Interviewer: A phenylalanine on one of the target's helices lies in the middle of this site. The target is a CZB domain-containing protein from Bacteroidota, possibly just one domain of it, with this sequence: MTTVDFSTARFKHLNWKFRIRNFLDGKETLTAEQAVSHHHCDLGKWFYAEGKVKYGHLPSMQAFEVEHEKLHTTVKEIQQAKTKGELAKAEGLYKDLTKMSDKIVGYLTEAEKAING

The starting design is a 94-residue minibinder: MLSEREFEKLIDKMINELSRILREYRNLGGSFATDEERRLINRLNSALKLLFQAREIFKSGGASDEMIEVTEELIRDSERDIEEMRRIIERKRR

Computed backbone of the complex, before any changes:
């Protein structure tokens, strides 16, 4: 079965989250395309090239798509807050991002169980 | 739980195994790749790319518990795909 699809998807997501943390810490820059478009991050590229065709019929992957778009909206707000020097706001938004991230990981895990179970 | 050093060694071991099995498949030559084989090759290459990224994260000391868990899953899944590729290579060599 395709468990590698879901382990790679979860890894891509968490790697992306790690890079957002680095951006907040001043260790990296974010490109606007990668920050604001859920189609252009590594996870999004996989999802819209393959994942949606393969798994988009699953309710958990439909929820994943919605939450992933919301997550990128929040990343845009984090980038804007940091650019304006509103660091406390950016950290608060990052906490919201973490909750969205937990949901995304959960939806990917649910989809994997549905496919393998 | 593995220490950070033990985990970094595990990542390096898996990178080496993936690189070797992909090279071994490539060296067969002259064989037509099935769609199944092409998909497996793509998965192995993707795993290799992601494990290089994991190694950099772990060297930086910034890996969360979630990242450790997901990297372990990637390693386990990669081990299964490597075994599948070994079976394909053995069949083609006969």
């Amino acid at each position: 079965m395709t468990t590698v699809d879901f382990s790679t998807a979860r890894f891509k997501h968490l790697n992306w989250k790690f890079r957002i943390r680095n951006f907040l810490d001043g260790k990296e820059t974010l490109t606007a395309e990668q920050a604001v478009s859920h189609h252009h991050c590594d996870l999004g590229k996989w999802f819209y090239a393959e994942g949606k065709v393969k798994y988009g019929h699953l309710p958990s992957m439909q929820a994943f798509e919605v939450e992933h778009e919301k997550l990128h909206t929040t990343v845009k707000e984090i980038q804007q807050a940091k650019t304006k020097g509103e660091l406390a706001k950016a950290e608060g938004l990052y906490k919201d991002l973490t909750k969205m991230s937990d949901k995304i990981v959960g939806y990917l895990t649910e989809a994997e169980k549905a496919i393998n179970g | 739980m593995l220490s950070e050093r033990e985990f970094e060694k595990l990542i390096d071991k898996m990178i080496n195994e993936l690189s070797r099995i992909l090279r071994e498949y490539r060296n067969l030559g002259g064989s037509f790749a099935t769609d199944e084989e092409r998909r497996l090759i793509n998965r192995l290459n993707s795993a290799l790319k992601l494990l290089f990224q994991a190694r950099e994260i772990f060297k930086s000391g910034g890996a969360s518990d979630e990242m450790i868990e997901v990297t372990e899953e990637l390693i386990r899944d990669s081990e299964r795909d490597i075994e599948e590729m070994r079976r394909i290579i053995e069949r083609k060599r006969r």

How do the two meet?

Designer: That phenylalanine is the target's Phe11, and the binder's second and third helices lie against it and its neighbors. None of these binders has been made or tested, so every structure and binding effect is a prediction. Each step is compared with the template, the best design so far.

Interviewer: What does L50W do, in the second helix?

Designer: It ranks about the same, so the template stays. The binder's Leu50 touches the target's Thr8, Phe11 and Lys12. The larger tryptophan gives up Thr8 and reaches the target's Asn15 and Asp42, apparently an even trade.

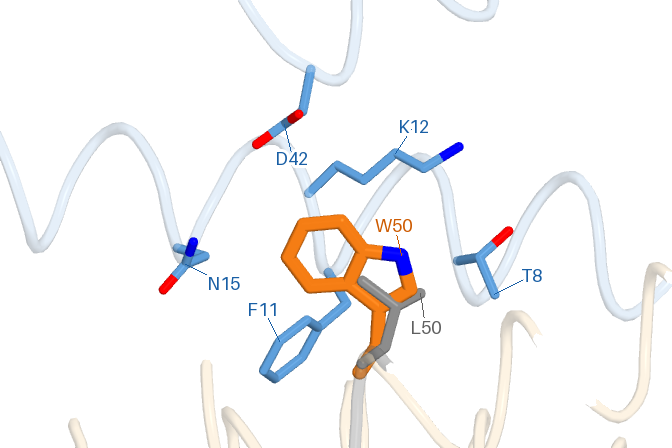
L50W beside the target's Thr8, Phe11, Lys12, Asn15 and Asp42, with the old side chain gray, the new one orange and target residues blue. Dashes in these pictures mark polar contacts in a single prediction; the text counts only contacts that most of the models share.

Interviewer: And A54K, a turn further along?

Designer: It ranks worse and is dropped. The binder's Ala54 rests against the target's Phe11, and with lysine the complex cannot be placed reliably. A long, charged side chain probably fits poorly against that ring.

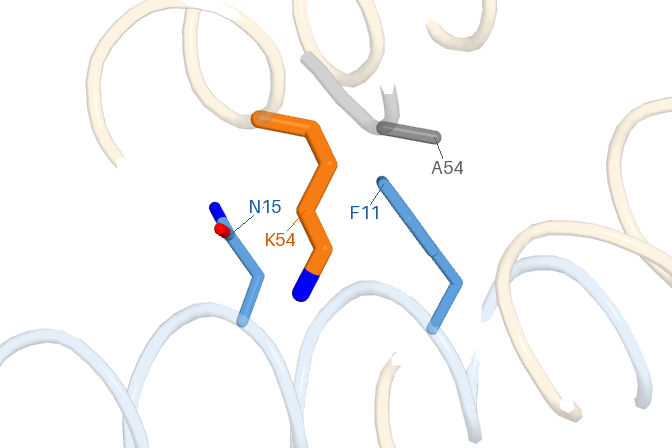
A54K with the target's Phe11 and Asn15.

Interviewer: What about E66L, in the third helix?

Designer: Predicted binding is stronger, and this becomes the template. The binder's Glu66 touches the target's Leu14 and forms a salt bridge with its Lys17, but sits near its negative Asp102. Leucine keeps Leu14 and adds the target's Val105. Hydrophobic contact and relief from repulsion seem to outweigh the lost bridge.

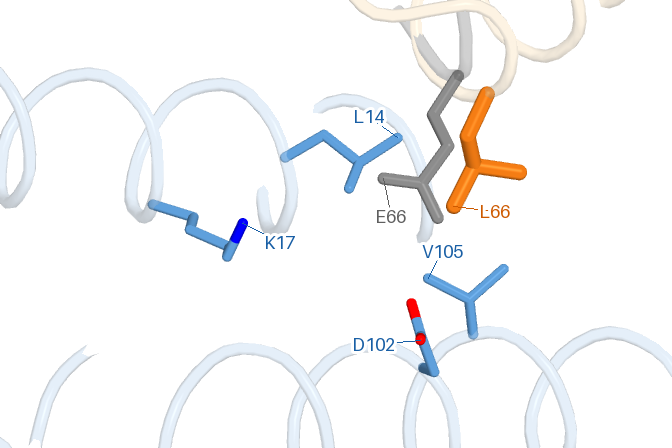
E66L among the target's Leu14, Lys17, Asp102 and Val105.

Interviewer: How does A47L fare, back in the second helix?

Designer: It ranks far better and is carried forward, although neither side chain holds a contact with the target. The binder's Leu74 and Asp77 now lie against the target's Ser7, its Arg43 and Asp77 leave the target's Val4, and Asp77 nears the target's like-charged Glu112. Leucine may alter how the helices sit, but the contacts don't explain so large a gain.

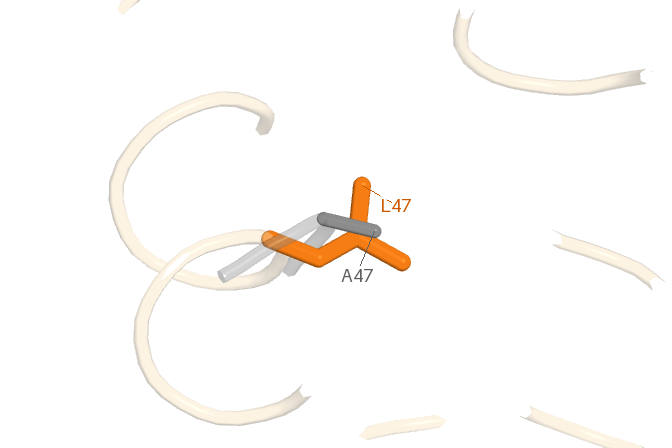
A47L, with no target residue near enough to draw.

Interviewer: What happens with L50V?

Designer: Predicted affinity is much lower, so leucine stays. Valine keeps the target's Phe11 but loses its Thr8 and Lys12, and the binder's Gln53 loses its hydrogen bond to the target's Asn15. That neighboring loss may matter, as may valine's weak preference for helices.

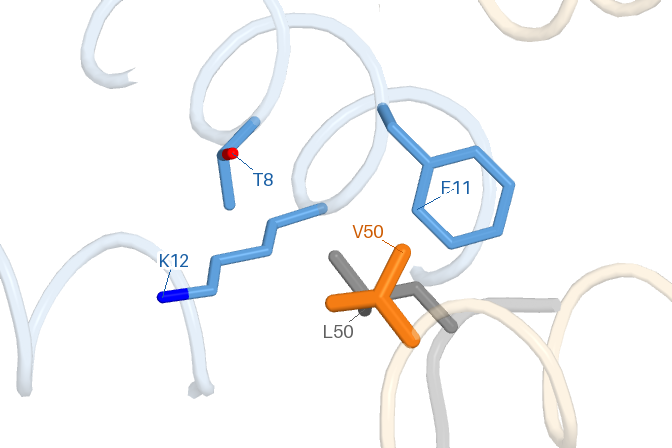
L50V with the target's Thr8, Phe11 and Lys12.

Interviewer: And the pair L50W/R80T?

Designer: It ranks worse, and neither mutation is kept. Tryptophan again trades the target's Thr8 for Asp42, and the binder's Gln53 comes off the target's Phe11. In the third helix, threonine loses the hydrogen bond from the binder's Arg80 to the target's Thr2. L50W alone was neutral, but on an earlier template, so the cause remains uncertain.

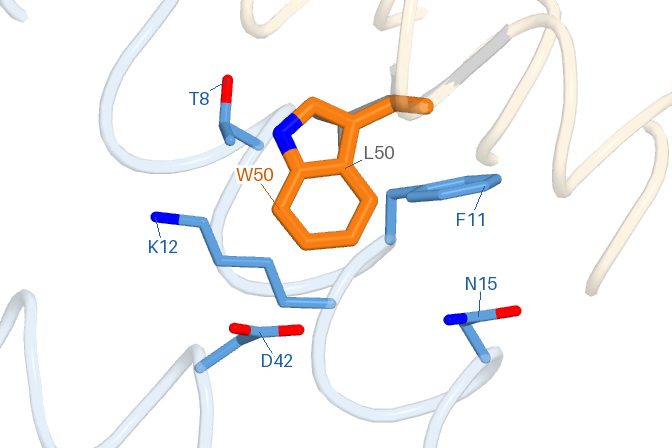
L50W with the target's Thr8, Phe11, Lys12, Asn15 and Asp42.

Interviewer: What comes of S46D/M67I?

Designer: The pair is predicted to boost binding and enters the template. In the second helix, the binder's Ser46 has no lasting partner, whereas aspartate forms a salt bridge with the target's Lys12. In the third, isoleucine keeps methionine's contact with the target's Leu14 but loses Phe11. The charge pairing is a plausible benefit, though neither mutation is tried alone.

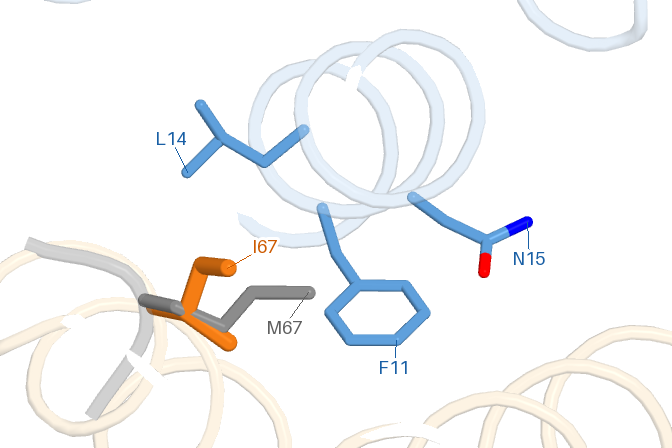
M67I near the target's Phe11, Leu14 and Asn15.

Interviewer: How about E73T/L74I, both in the third helix?

Designer: Predicted binding is far weaker, and the template is unchanged. Threonine swaps a salt bridge with the target's Arg10 for a contact with its Ser7. Isoleucine keeps Ser7 but exchanges the target's Phe11 for Thr8. The binder's Asp46 and Leu50 also lose the target's Lys12. Adjacent beta-branched residues may disturb the helix, but their effects can't be separated.

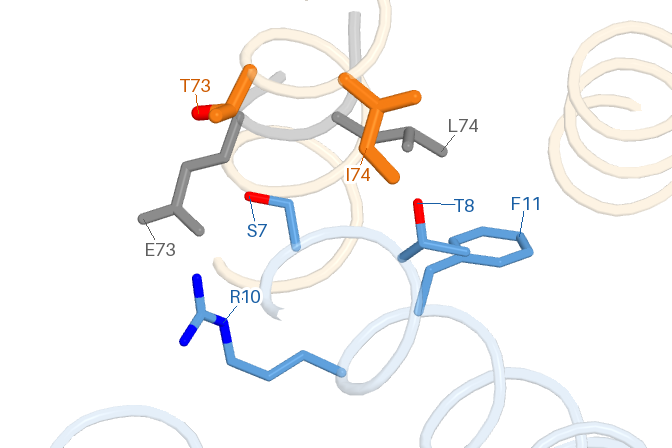
L74I and E73T with the target's Ser7, Thr8, Arg10 and Phe11.

Interviewer: What does Q53M/R80K give?

Designer: It ranks far worse and is discarded. Like the binder's Gln53, methionine touches the target's Phe11 and Asn15, but it lacks the hydrogen bond to Asn15. Lysine loses the faint contact of the binder's Arg80 with the target's Met1 and Thr2, and the whole binder shifts. I suspect the hydrogen bond, though this step doesn't isolate it.

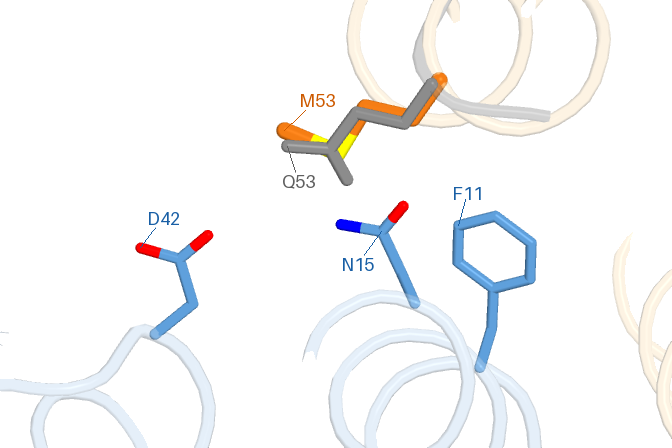
Q53M with the target's Phe11, Asn15 and Asp42.

Interviewer: And I67L/R80M?

Designer: Predicted affinity is lower, so both are left out. Leucine adds the target's Phe11 to the existing Leu14 contact, while methionine at binder position 80 makes no lasting contact. Extra contact with the ring evidently guarantees nothing, and either mutation could be responsible.

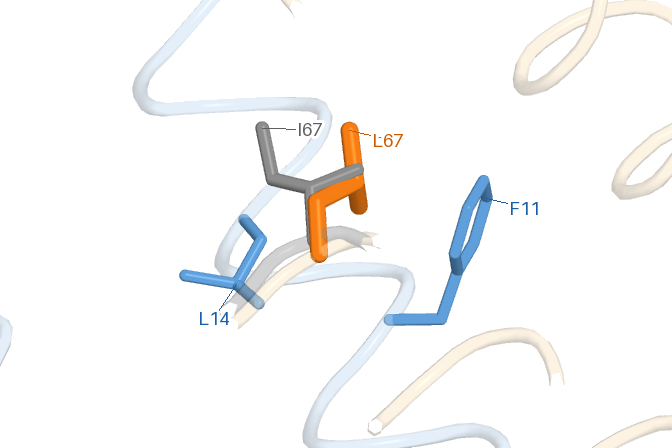
I67L beside the target's Phe11 and Leu14.

Interviewer: What about D35E, in the second helix?

Designer: Predicted binding is essentially unchanged, and aspartate stays. Neither side chain engages the target, and the charge is the same.

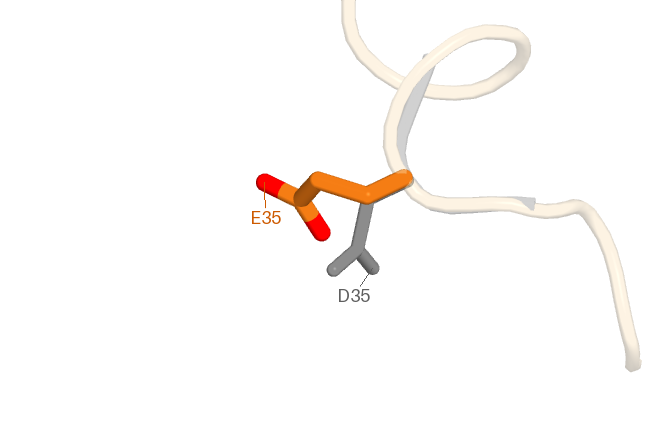
D35E, with no target residue within drawing range.

Interviewer: What does Q53S do?

Designer: It is predicted to diminish binding and isn't kept. Serine still touches the target's Phe11 but loses both the contact and the hydrogen bond with its Asn15. It is polar, but presumably too short.

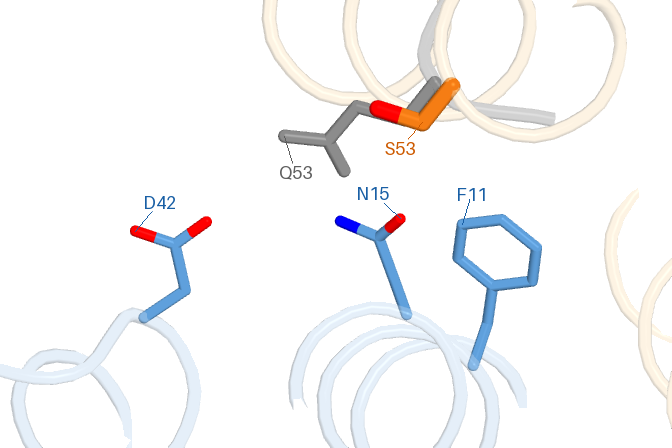
Q53S with the target's Phe11, Asn15 and Asp42.

Interviewer: And Q53L?

Designer: That ranks far worse, so glutamine remains. Leucine reaches the target's Phe11 and Asn15, but its side chain cannot hydrogen-bond, and the binder's Asp77 also loses some contact with the target's Ser7. Methionine, serine and leucine all lack the bond to Asn15, which suggests this position needs both reach and a polar tip.

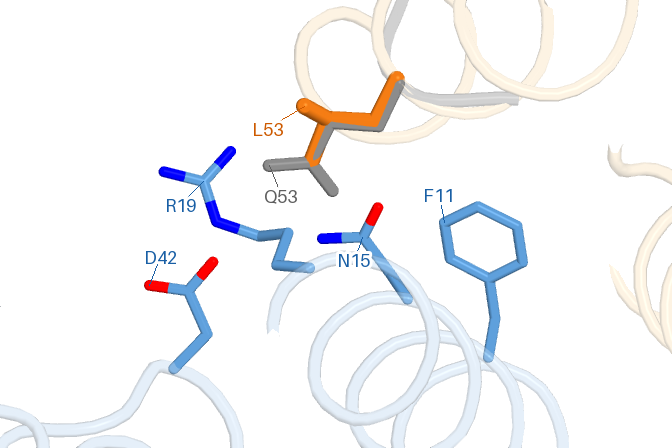
Q53L among the target's Phe11, Asn15, Arg19 and Asp42.

Interviewer: How does L50N/E73K turn out?

Designer: Predicted affinity is higher, making this the new template. Lysine gives up the salt bridge to the target's Arg10 and now sits near that like charge, but pairs with the target's Glu112. Asparagine keeps only the target's Phe11, as valine did, so losing Thr8 and Lys12 can't by itself explain valine's result. Here the binder's Gln53 retains its hydrogen bond. The gain belongs to the pair.

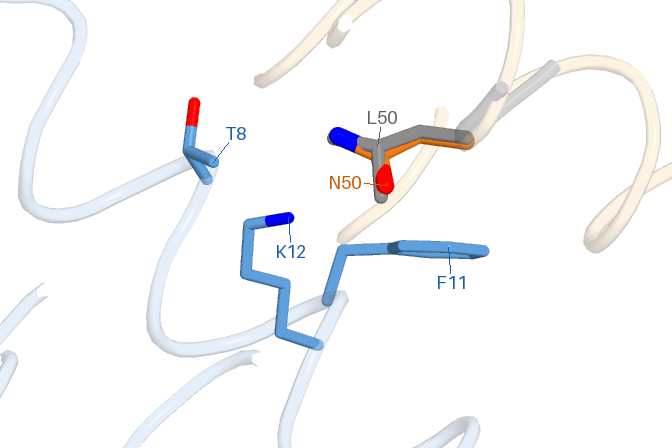
L50N with the target's Thr8, Phe11 and Lys12.

Interviewer: What about E56A/L74K?

Designer: Predicted binding is much weaker, and the template stands. No trustworthy arrangement of the complex emerges. Alanine removes the second-helix glutamate that pairs with the target's Arg19, and lysine puts a charge where the binder's Leu74 nestles against the target's Ser7, Thr8 and Phe11. Either could be costly.

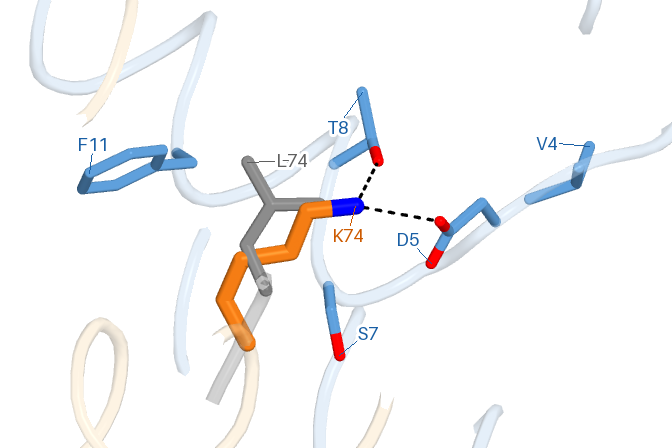
L74K near the target's Val4, Asp5, Ser7, Thr8 and Phe11.

Interviewer: And G62A, in the loop between those helices?

Designer: It ranks about level and isn't adopted. Glycine only grazes the target's Phe18, while alanine sits against it, and the binder's Ile67 gains the target's Phe11. These added contacts bring no clear predicted benefit.

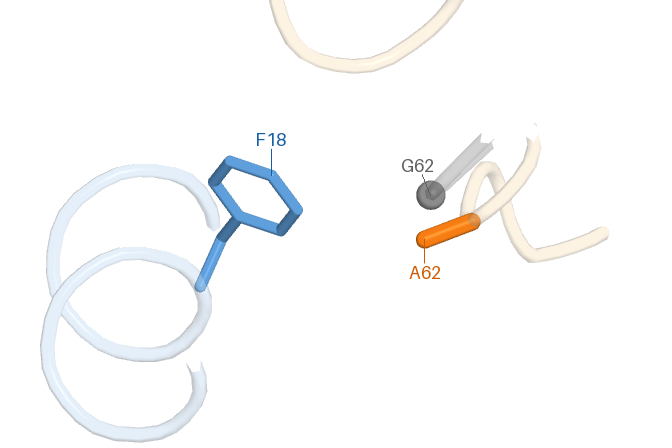
G62A beside the target's Phe18.

Interviewer: Which design is best overall?

Designer: The one carrying S46D/A47L/L50N/E66L/M67I/E73K. It ranks far better than the start, and its interface is predicted with confidence. Its sequence is: MLSEREFEKLIDKMINELSRILREYRNLGGSFATDEERRLINRLNDLLKNLFQAREIFKSGGASDLIIEVTEKLIRDSERDIEEMRRIIERKRR

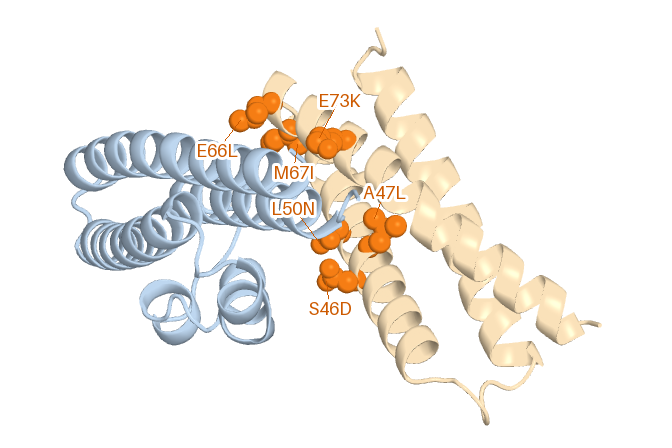
The final complex, with the target pale blue, the binder pale orange and side chains that differ from the start as orange spheres.

Interviewer: So what does this target want from a binder?

Designer: The predictions favor a mostly nonpolar center, with the binder's small Ala54, Val70 and Leu74 around the target's Phe11, its Leu66 and Ile67 on the target's Leu14, and its Ile57 on the target's Phe18. Binder position 53 does best with glutamine, hydrogen-bonded to the target's Asn15. Leucine is favored at binder position 47, apparently indirectly, and position 50 need not be hydrophobic, at least alongside the binder's Lys73.

Around the rim, the best design pairs charges, with the binder's Asp46, Lys49, Glu56 and Lys73 meeting the target's Lys12, Asp42, Arg19 and Glu112 respectively, though none of those bridges is tested alone.

In the binder, the predictions argue against lysine at 54, valine at 50, and short or nonpolar replacements for Gln53. They also suggest caution with Leu74 and Arg80, since every paired mutation that replaces either ranks worse.